Researcher: The target is EstR, an HTH-type transcriptional regulator. Its site combines an exposed strand with neighbouring helices.

The target sequence is: MAALPSLRQLSYLVTLSETLHFTEAARRSFVTQSTLSGGIMELERLLGGVLVERDRQNVRLTPLGEQVVARARVLLADAQDLMRLSREMSEPLTGDLHLGIIPTIAPFILTQLLDEVHKQLPKIQLHLHEAQSEKIVERLEHGNLDMVVLALPFDTRGLKVADIAKENLYLVCNKHDKHSVNAHSLDDLDLSRLMLLEEGHCLRDHALSACPIGERKNDNRLKASSLPTLVEMVSSNLGFTLLPEIAINTHMLKFNDDLLVKEIENAPSRTLALITRKSTPLQSEFDVILDILKRITATLH

The starting minibinder, of 73 residues, is: RFVIELPSDIEDLLALLRDHRDGAIGSLMFAAAELAREAGDPGPVRTPHGSAEATRSDDSITIPVVPDPDADR

This is the structural model for those sequences.
Amino acid sequence: MAALPSLRQLSYLVTLSETLHFTEAARRSFVTQSTLSGGIMELERLLGGVLVERDRQNVRLTPLGEQVVARARVLLADAQDLMRLSREMSEPLTGDLHLGIIPTIAPFILTQLLDEVHKQLPKIQLHLHEAQSEKIVERLEHGNLDMVVLALPFDTRGLKVADIAKENLYLVCNKHDKHSVNAHSLDDLDLSRLMLLEEGHCLRDHALSACPIGERKNDNRLKASSLPTLVEMVSSNLGFTLLPEIAINTHMLKFNDDLLVKEIENAPSRTLALITRKSTPLQSEFDVILDILKRITATLH
Amino acid sequence: RFVIELPSDIEDLLALLRDHRDGAIGSLMFAAAELAREAGDPGPVRTPHGSAEATRSDDSITIPVVPDPDADR
Repeated sequence: MAALPSLRQLSYLVTLSETLHFTEAARRSFVTQSTLSGGIMELERLLGGVLVERDRQNVRLTPLGEQVVARARVLLADAQDLMRLSREMSEPLTGDLHLGIIPTIAPFILTQLLDEVHKQLPKIQLHLHEAQSEKIVERLEHGNLDMVVLALPFDTRGLKVADIAKENLYLVCNKHDKHSVNAHSLDDLDLSRLMLLEEGHCLRDHALSACPIGERKNDNRLKASSLPTLVEMVSSNLGFTLLPEIAINTHMLKFNDDLLVKEIENAPSRTLALITRKSTPLQSEFDVILDILKRITATLH
Repeated sequence: RFVIELPSDIEDLLALLRDHRDGAIGSLMFAAAELAREAGDPGPVRTPHGSAEATRSDDSITIPVVPDPDADR
């Protein structure tokens, strides 16, 4: 019967994947280079394959090594969750909580979320991280985040998902954009003029799920790095955008004389969701955060 | 105590926080971000709602916030 790899062997491989230098990986792991190298060689023996290729100046992972590292990060995150279980059962609702939120949600709920966490979870130290959906899911899987808020559809394979709210997207355009102001549905719009946040590739996909775009890569060279920049571009009639319901009553939109904000027929929609690892020891915190988010979004809708 | 880490543009952060200046946490964050824009070398800001300090890095703005536990009493 074959033995299982140890968490230590997996950790050595993961650390080496980050440094691409055996000596630096050994330093970060608090062992000698020979110990780290030996641990990785034993892992290769157990798996029956080469994970790391070495020459005098280059260390790199094999294709197998890359897949093993990805799986090892999840296993190590689960082991860290196991280490937290006893404390969570005896002292729930305390300690550090790392929450990731995507840019098309975070700014609209941020201060209400912080106020409610301050009131209802006073012993929690909340660490809030904003990043695109791909990044925050990766950080969640790897144990760098405890929970994330994002929008569905999105591939959440292997994660625990709870719906917060469903919301429609609204047309936002310059009021003199004669092609956009007369739109009654998404089909009336010139999609080559659709402007999105850089992160908004997911939001663009939500908007366009029924409309094939094909290979029109150069039509979207105008991308905004931030919501205020996106709104300024639309205000200057460079194109139109679709923004979620939680965003439309902000000062930036409500008091901008150049903008039209409009509900369209058969509007694209998204579902806001709270997501964590299935192994999470933070069920109590998850339930409270979920309730807070549901109430905030209900207020904003 | 909160630690908020956001992507990078102080003017964009201020524009978004404008809607939240009337709240306890929002006013702290807005004051801290405004000081960081003006000073470039932010010290902590203190209000009746607590304290906050914004620091900027290459790709994020980090705002530790220490709310006053008695502020709404």

Modeller: All the structures and binding outcomes here come from computational prediction, and none is measured experimentally. The binder's first strand pairs with target residues Leu126 to Glu130, while its two helices face the target's helices. Each design is compared with the incumbent, the best so far.

Researcher: What does E5H do in the first strand?

Modeller: Predicted affinity is essentially unchanged, so Glu5 stays. Glutamate makes backbone hydrogen bonds with target Leu128 and Glu130, plus a hydrogen bond to His129. Histidine keeps only the Leu128 bond but rests against His129, which may compensate.

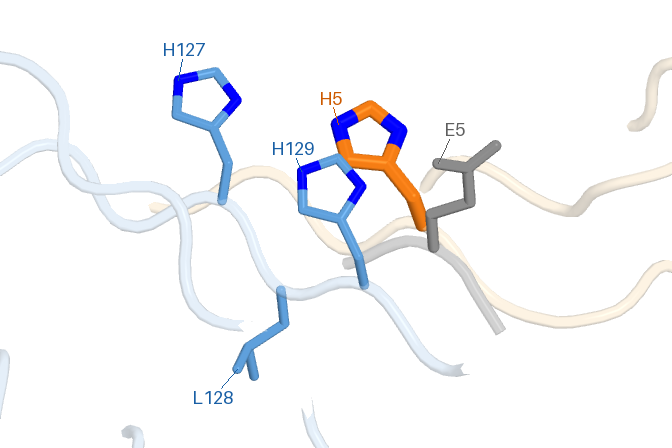
E5H beside target His127, Leu128 and His129, with the old side chain gray, the new one orange and target residues blue. These views use one predicted model apiece and draw its polar contacts as dashes; the text follows the consensus of the predictions, so the two can differ.

Researcher: And F2N/R18M, in the first strand and first helix?

Modeller: Predicted affinity falls sharply, and the binder cannot be placed reliably. In the incumbent, Phe2 nestles among target Leu114, Val117, His118 and Leu126, while Arg18 meets target His251. Small, polar asparagine probably suits that largely hydrophobic patch poorly, though neither mutation is isolated.

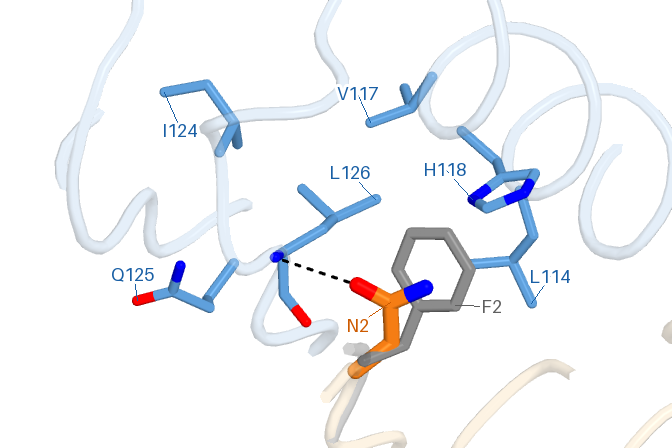
F2N with target Leu114, Val117, His118 and Leu126.

Researcher: What about G26Q, in the second helix?

Modeller: It is predicted to impair binding severely. Gly26 only grazes target Thr111, and with glutamine no dependable arrangement emerges. There may be too little room for a side chain.

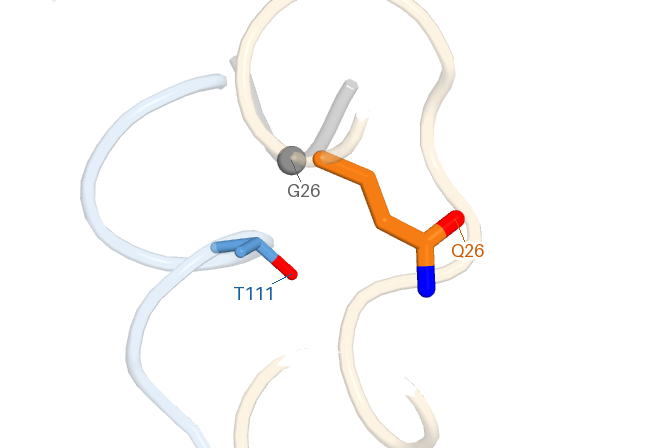
G26Q laid onto the earlier design's pose, near target Thr111.

Researcher: How does S8M fare, in the loop after the first strand?

Modeller: Predicted affinity rises, making this the incumbent. Serine has no steady target contact, whereas methionine brushes target Glu130. Meanwhile binder Glu5 loses its hydrogen bond to target His129, so the contacts hardly explain the gain.

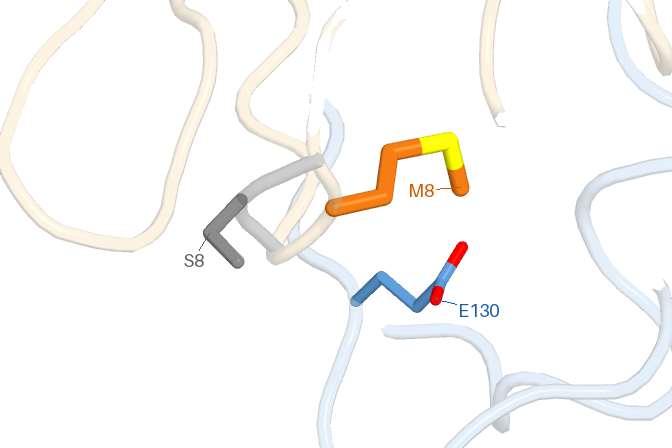
S8M near target Glu130.

Researcher: What happens with D12T, in the first helix?

Modeller: The predicted effect is neutral, and Asp12 remains. Aspartate hydrogen-bonds to target Ser226 and lies against Pro228, while threonine merely skims Pro228. That hydrogen bond therefore seems to contribute little.

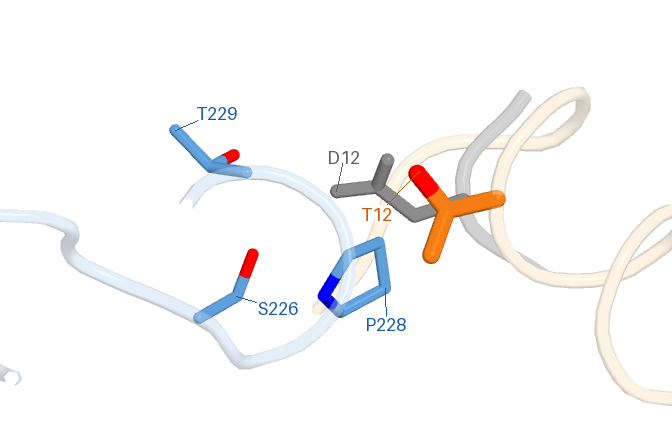
D12T with target Ser226, Pro228 and Thr229.

Researcher: And I25W, in the second helix?

Modeller: It is predicted to destabilize the complex greatly. Ile25 sits against target Leu114 and Asp115, with a backbone hydrogen bond to the latter. Tryptophan leaves the binding mode uncertain, perhaps because its double ring is too large for this space.

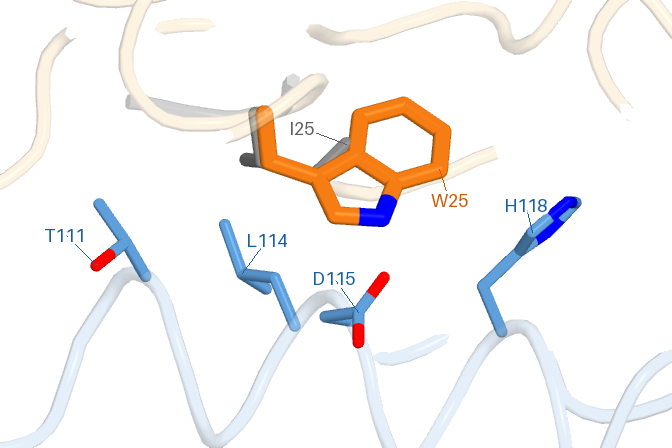
I25W with target Thr111, Leu114, Asp115 and His118.

Researcher: What does H20M do, in the first helix?

Modeller: Predicted affinity falls steeply. His20 both touches and hydrogen-bonds to target Thr111, whereas the methionine design has no trustworthy placement. Methionine offers similar bulk but hydrogen-bonds poorly, suggesting that polarity matters here.

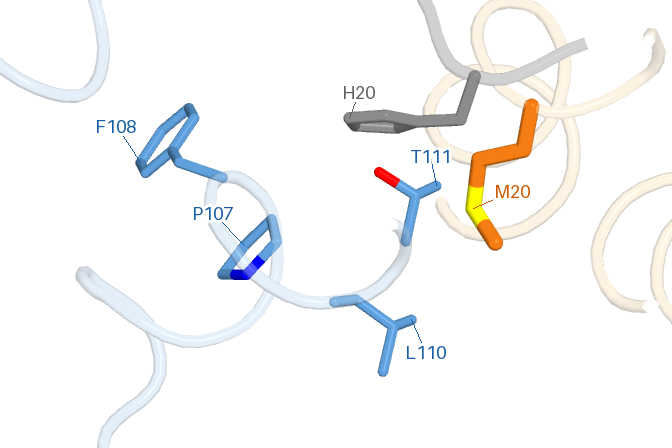
H20M with target Pro107, Phe108, Leu110 and Thr111.

Researcher: How about R1K/L6I/R18D, spanning the N-terminus, first strand and first helix?

Modeller: The predicted effect is strongly negative, with no clear bound structure. In the incumbent, Arg1 pairs its backbone with target Leu126, Leu6 contacts target Glu130, and Arg18 lightly touches target His251. Altered branching in the strand or the charge reversal could be responsible, but these cannot be separated.

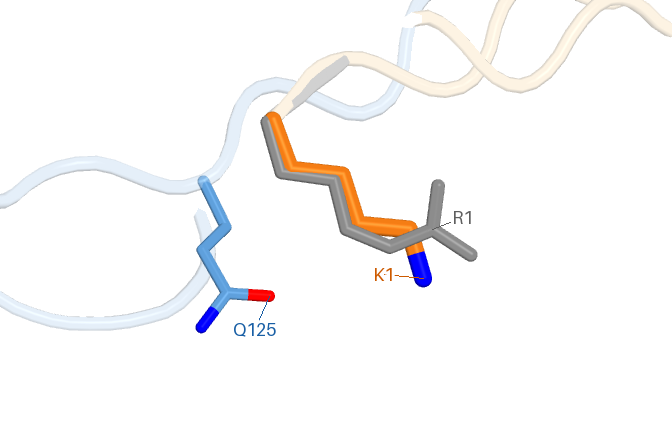
R1K beside target Gln125.

Researcher: And L16F, in the first helix?

Modeller: This is predicted to improve binding, and it joins Met8 in the incumbent. Leucine contacts target Pro107 and Pro228; phenylalanine keeps both and also reaches Phe108. The larger aromatic ring plausibly fills this hydrophobic surface more completely.

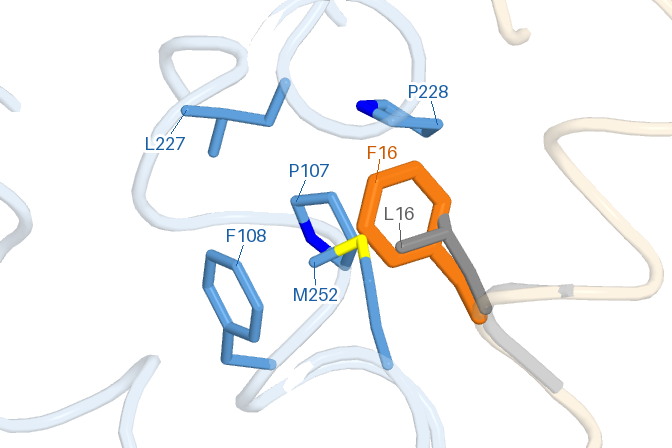
L16F with target Pro107, Phe108, Pro228 and Met252.

Researcher: What of F2Q/E5D/L17Q, across the first strand and first helix?

Modeller: Predicted affinity falls a long way, and the binder's position becomes unresolved. The mutations replace Phe2 in its hydrophobic patch, shorten Glu5, which bonds to the target strand, and make Leu17 polar where it grazes target Thr111. Both designs with a polar residue at binder position 2 fare badly, which implicates the lost ring without proving it.

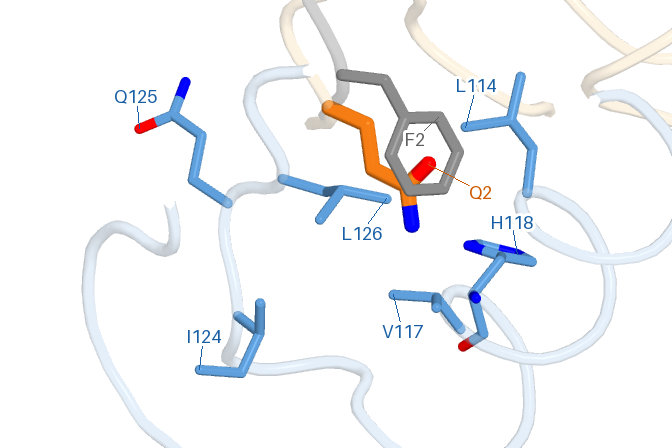
F2Q with target Leu114, Val117, His118 and Leu126.

Researcher: What about V3I/A24P/M29L, in the first strand and second helix?

Modeller: Together they are predicted to stabilize the complex, and all are carried forward. Like valine, Ile3 pairs with the backbone of target Leu126 and Leu128 and lies against His127. Pro24 presses on target Asp115, which alanine scarcely reaches, and Leu29 preserves methionine's contact with target Leu110. Binder Ile4 loses its packing against target Leu128. A snugger or stiffer helix might help, but no single mutation can take the credit.

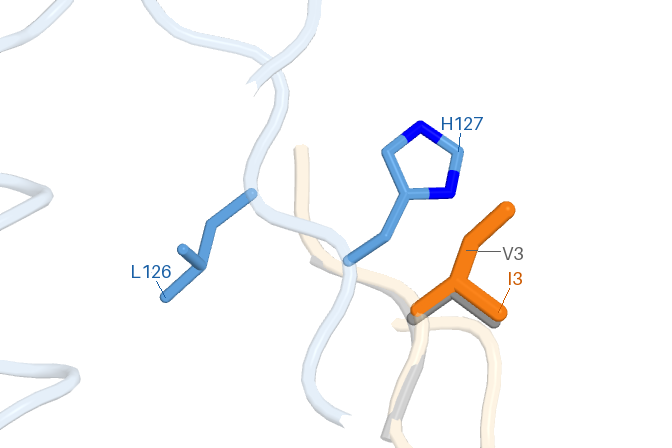
V3I beside target Leu126 and His127.

Researcher: And R56Q, in the third strand?

Modeller: Predicted affinity holds level, so the incumbent stands. Neither side chain makes a lasting contact with the target, which probably explains the indifference.

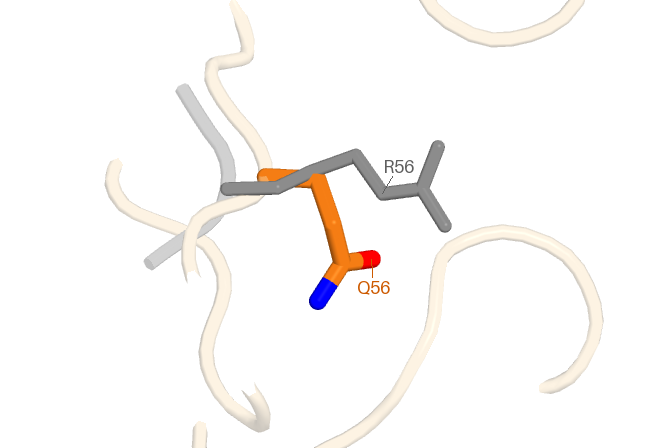
R56Q, with no target residue close enough to draw.

Researcher: How does D19E fare, in the first helix?

Modeller: It is predicted to impair binding, so Asp19 stays. Both residues contact target Thr250 and His251 and hydrogen-bond to the His251 backbone. The contacts do not explain the difference, although the longer glutamate may hold that geometry less comfortably.

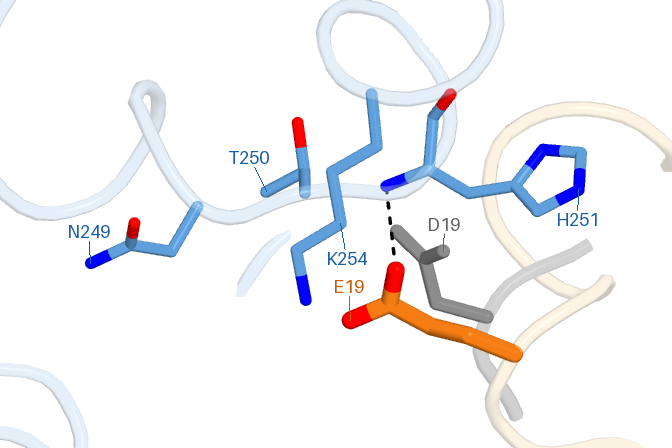
D19E with target Asn249, Thr250, His251 and Lys254.

Researcher: What does L29A/P67H do, in the second helix and fourth strand?

Modeller: The predicted effect is large and negative, leaving no credible docking arrangement. In the incumbent, Leu29 covers target Leu110 and Pro67 leans on target His118. Alanine would cover less hydrophobic surface, and histidine would change the shape and rigidity that proline supplies. Either or both could matter.

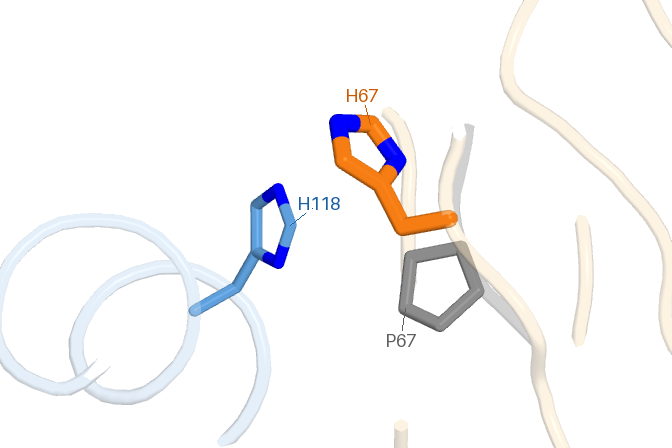
P67H beside target His118.

Researcher: And G23E/I25F, in the loop between the helices and in the second helix?

Modeller: Predicted affinity rises, and this design becomes the incumbent. Glu23 hydrogen-bonds to target Thr111, where glycine has no steady contact. Phe25 keeps isoleucine's packing against target Leu114 and Asp115 and adds His118, but loses the backbone bond to Asp115. Elsewhere, binder Glu5 regains its bond to target His129, binder Phe16 reaches target Met252, and binder Asp68 loses a backbone bond to target His118. A single ring apparently fits where tryptophan does not, though the gain could come from either mutation.

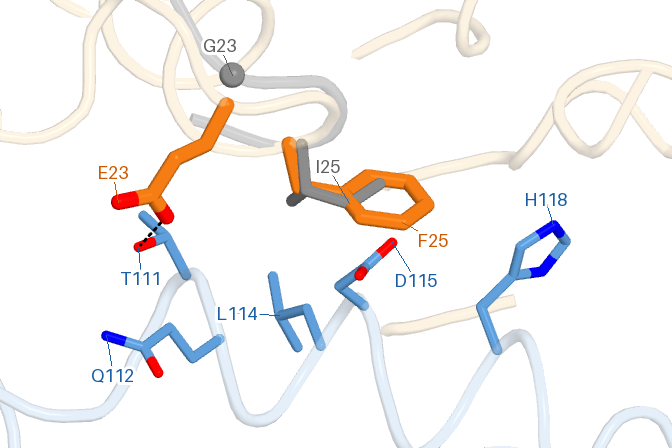
G23E/I25F with target Thr111, Leu114, Asp115 and His118.

Researcher: What about D9S, in the loop before the first helix?

Modeller: There is no appreciable change in predicted binding, and Asp9 is retained. Neither aspartate nor serine engages the target consistently.

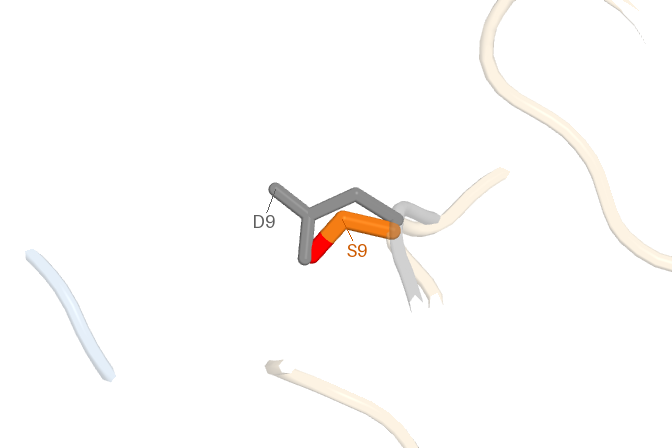
D9S, with no target residue near enough to show.

Researcher: And G26A, in the second helix?

Modeller: It is predicted to destabilize the complex markedly, so Gly26 stays. Alanine, like glycine, only brushes target Thr111, but contacts shift elsewhere. Binder Arg1 loses target Gln125 and its backbone pairing with Leu126, while binder Ile4 trades target Leu110 for Leu128. Binder Glu5 gains packing against target His129, and binder Asp12 gains a bond to the backbone of target Leu227. Together with G26Q, this suggests that even a methyl group here disturbs how the binder sits.

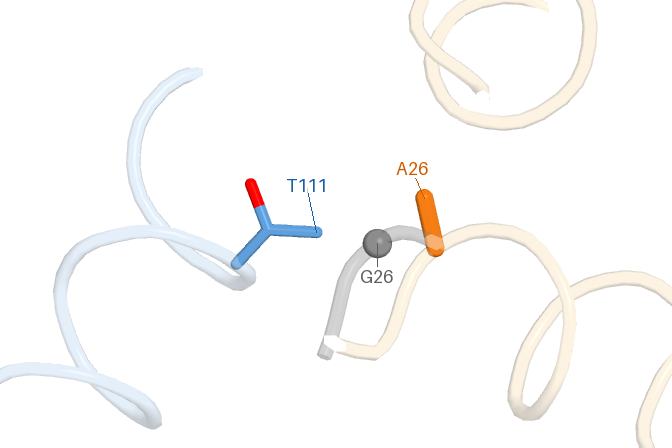
G26A near target Thr111.

Researcher: Which design is best overall?

Modeller: The one carrying V3I/S8M/L16F/G23E/A24P/I25F/M29L. Its predicted binding is far better than the starting design's, and its interface is modelled with confidence.

Its sequence is: RFIIELPMDIEDLLAFLRDHRDEPFGSLLFAAAELAREAGDPGPVRTPHGSAEATRSDDSITIPVVPDPDADR

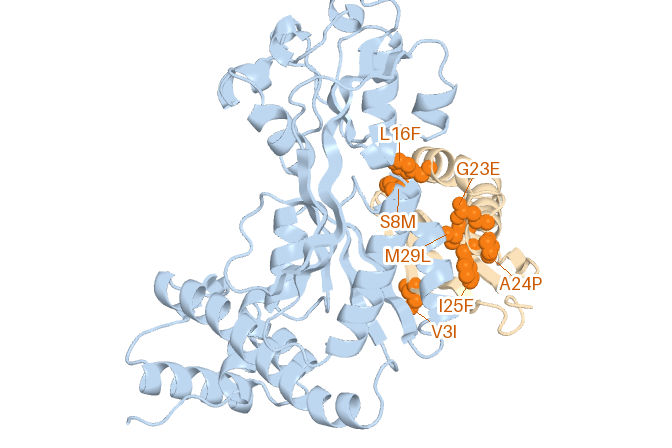
The whole final complex, with the target pale blue, the binder pale orange and side chains that differ from the start as orange spheres.

Researcher: So what does this target want from a binder?

Modeller: The predictions favor a strand that pairs with target Leu126 to Glu130 through the backbone of binder positions 1, 3 and 5, supported by well-fitted hydrophobic side chains. Phenylalanine at binder position 16, against target Pro107, Phe108 and Pro228, has the clearest support. Combined mutations also point to Phe2 and Phe25 around target Leu114 and His118, Leu29 on target Leu110, and Pro67 on target His118. Ile3 and Pro24 belong to a favorable combination, and Met8 helps for unclear reasons.

Among polar residues, the predictions favor binder His20, and possibly Glu23, bonding to target Thr111, and the short Asp19 at the backbone of target His251. Binder positions 5, 9, 12 and 56 tolerate the single mutations tried. The predictions argue against adding a side chain at Gly26, or placing tryptophan at 25, methionine at 20 or glutamate at 19. Less certainly, they disfavor a polar residue at 2 or a small one at 29.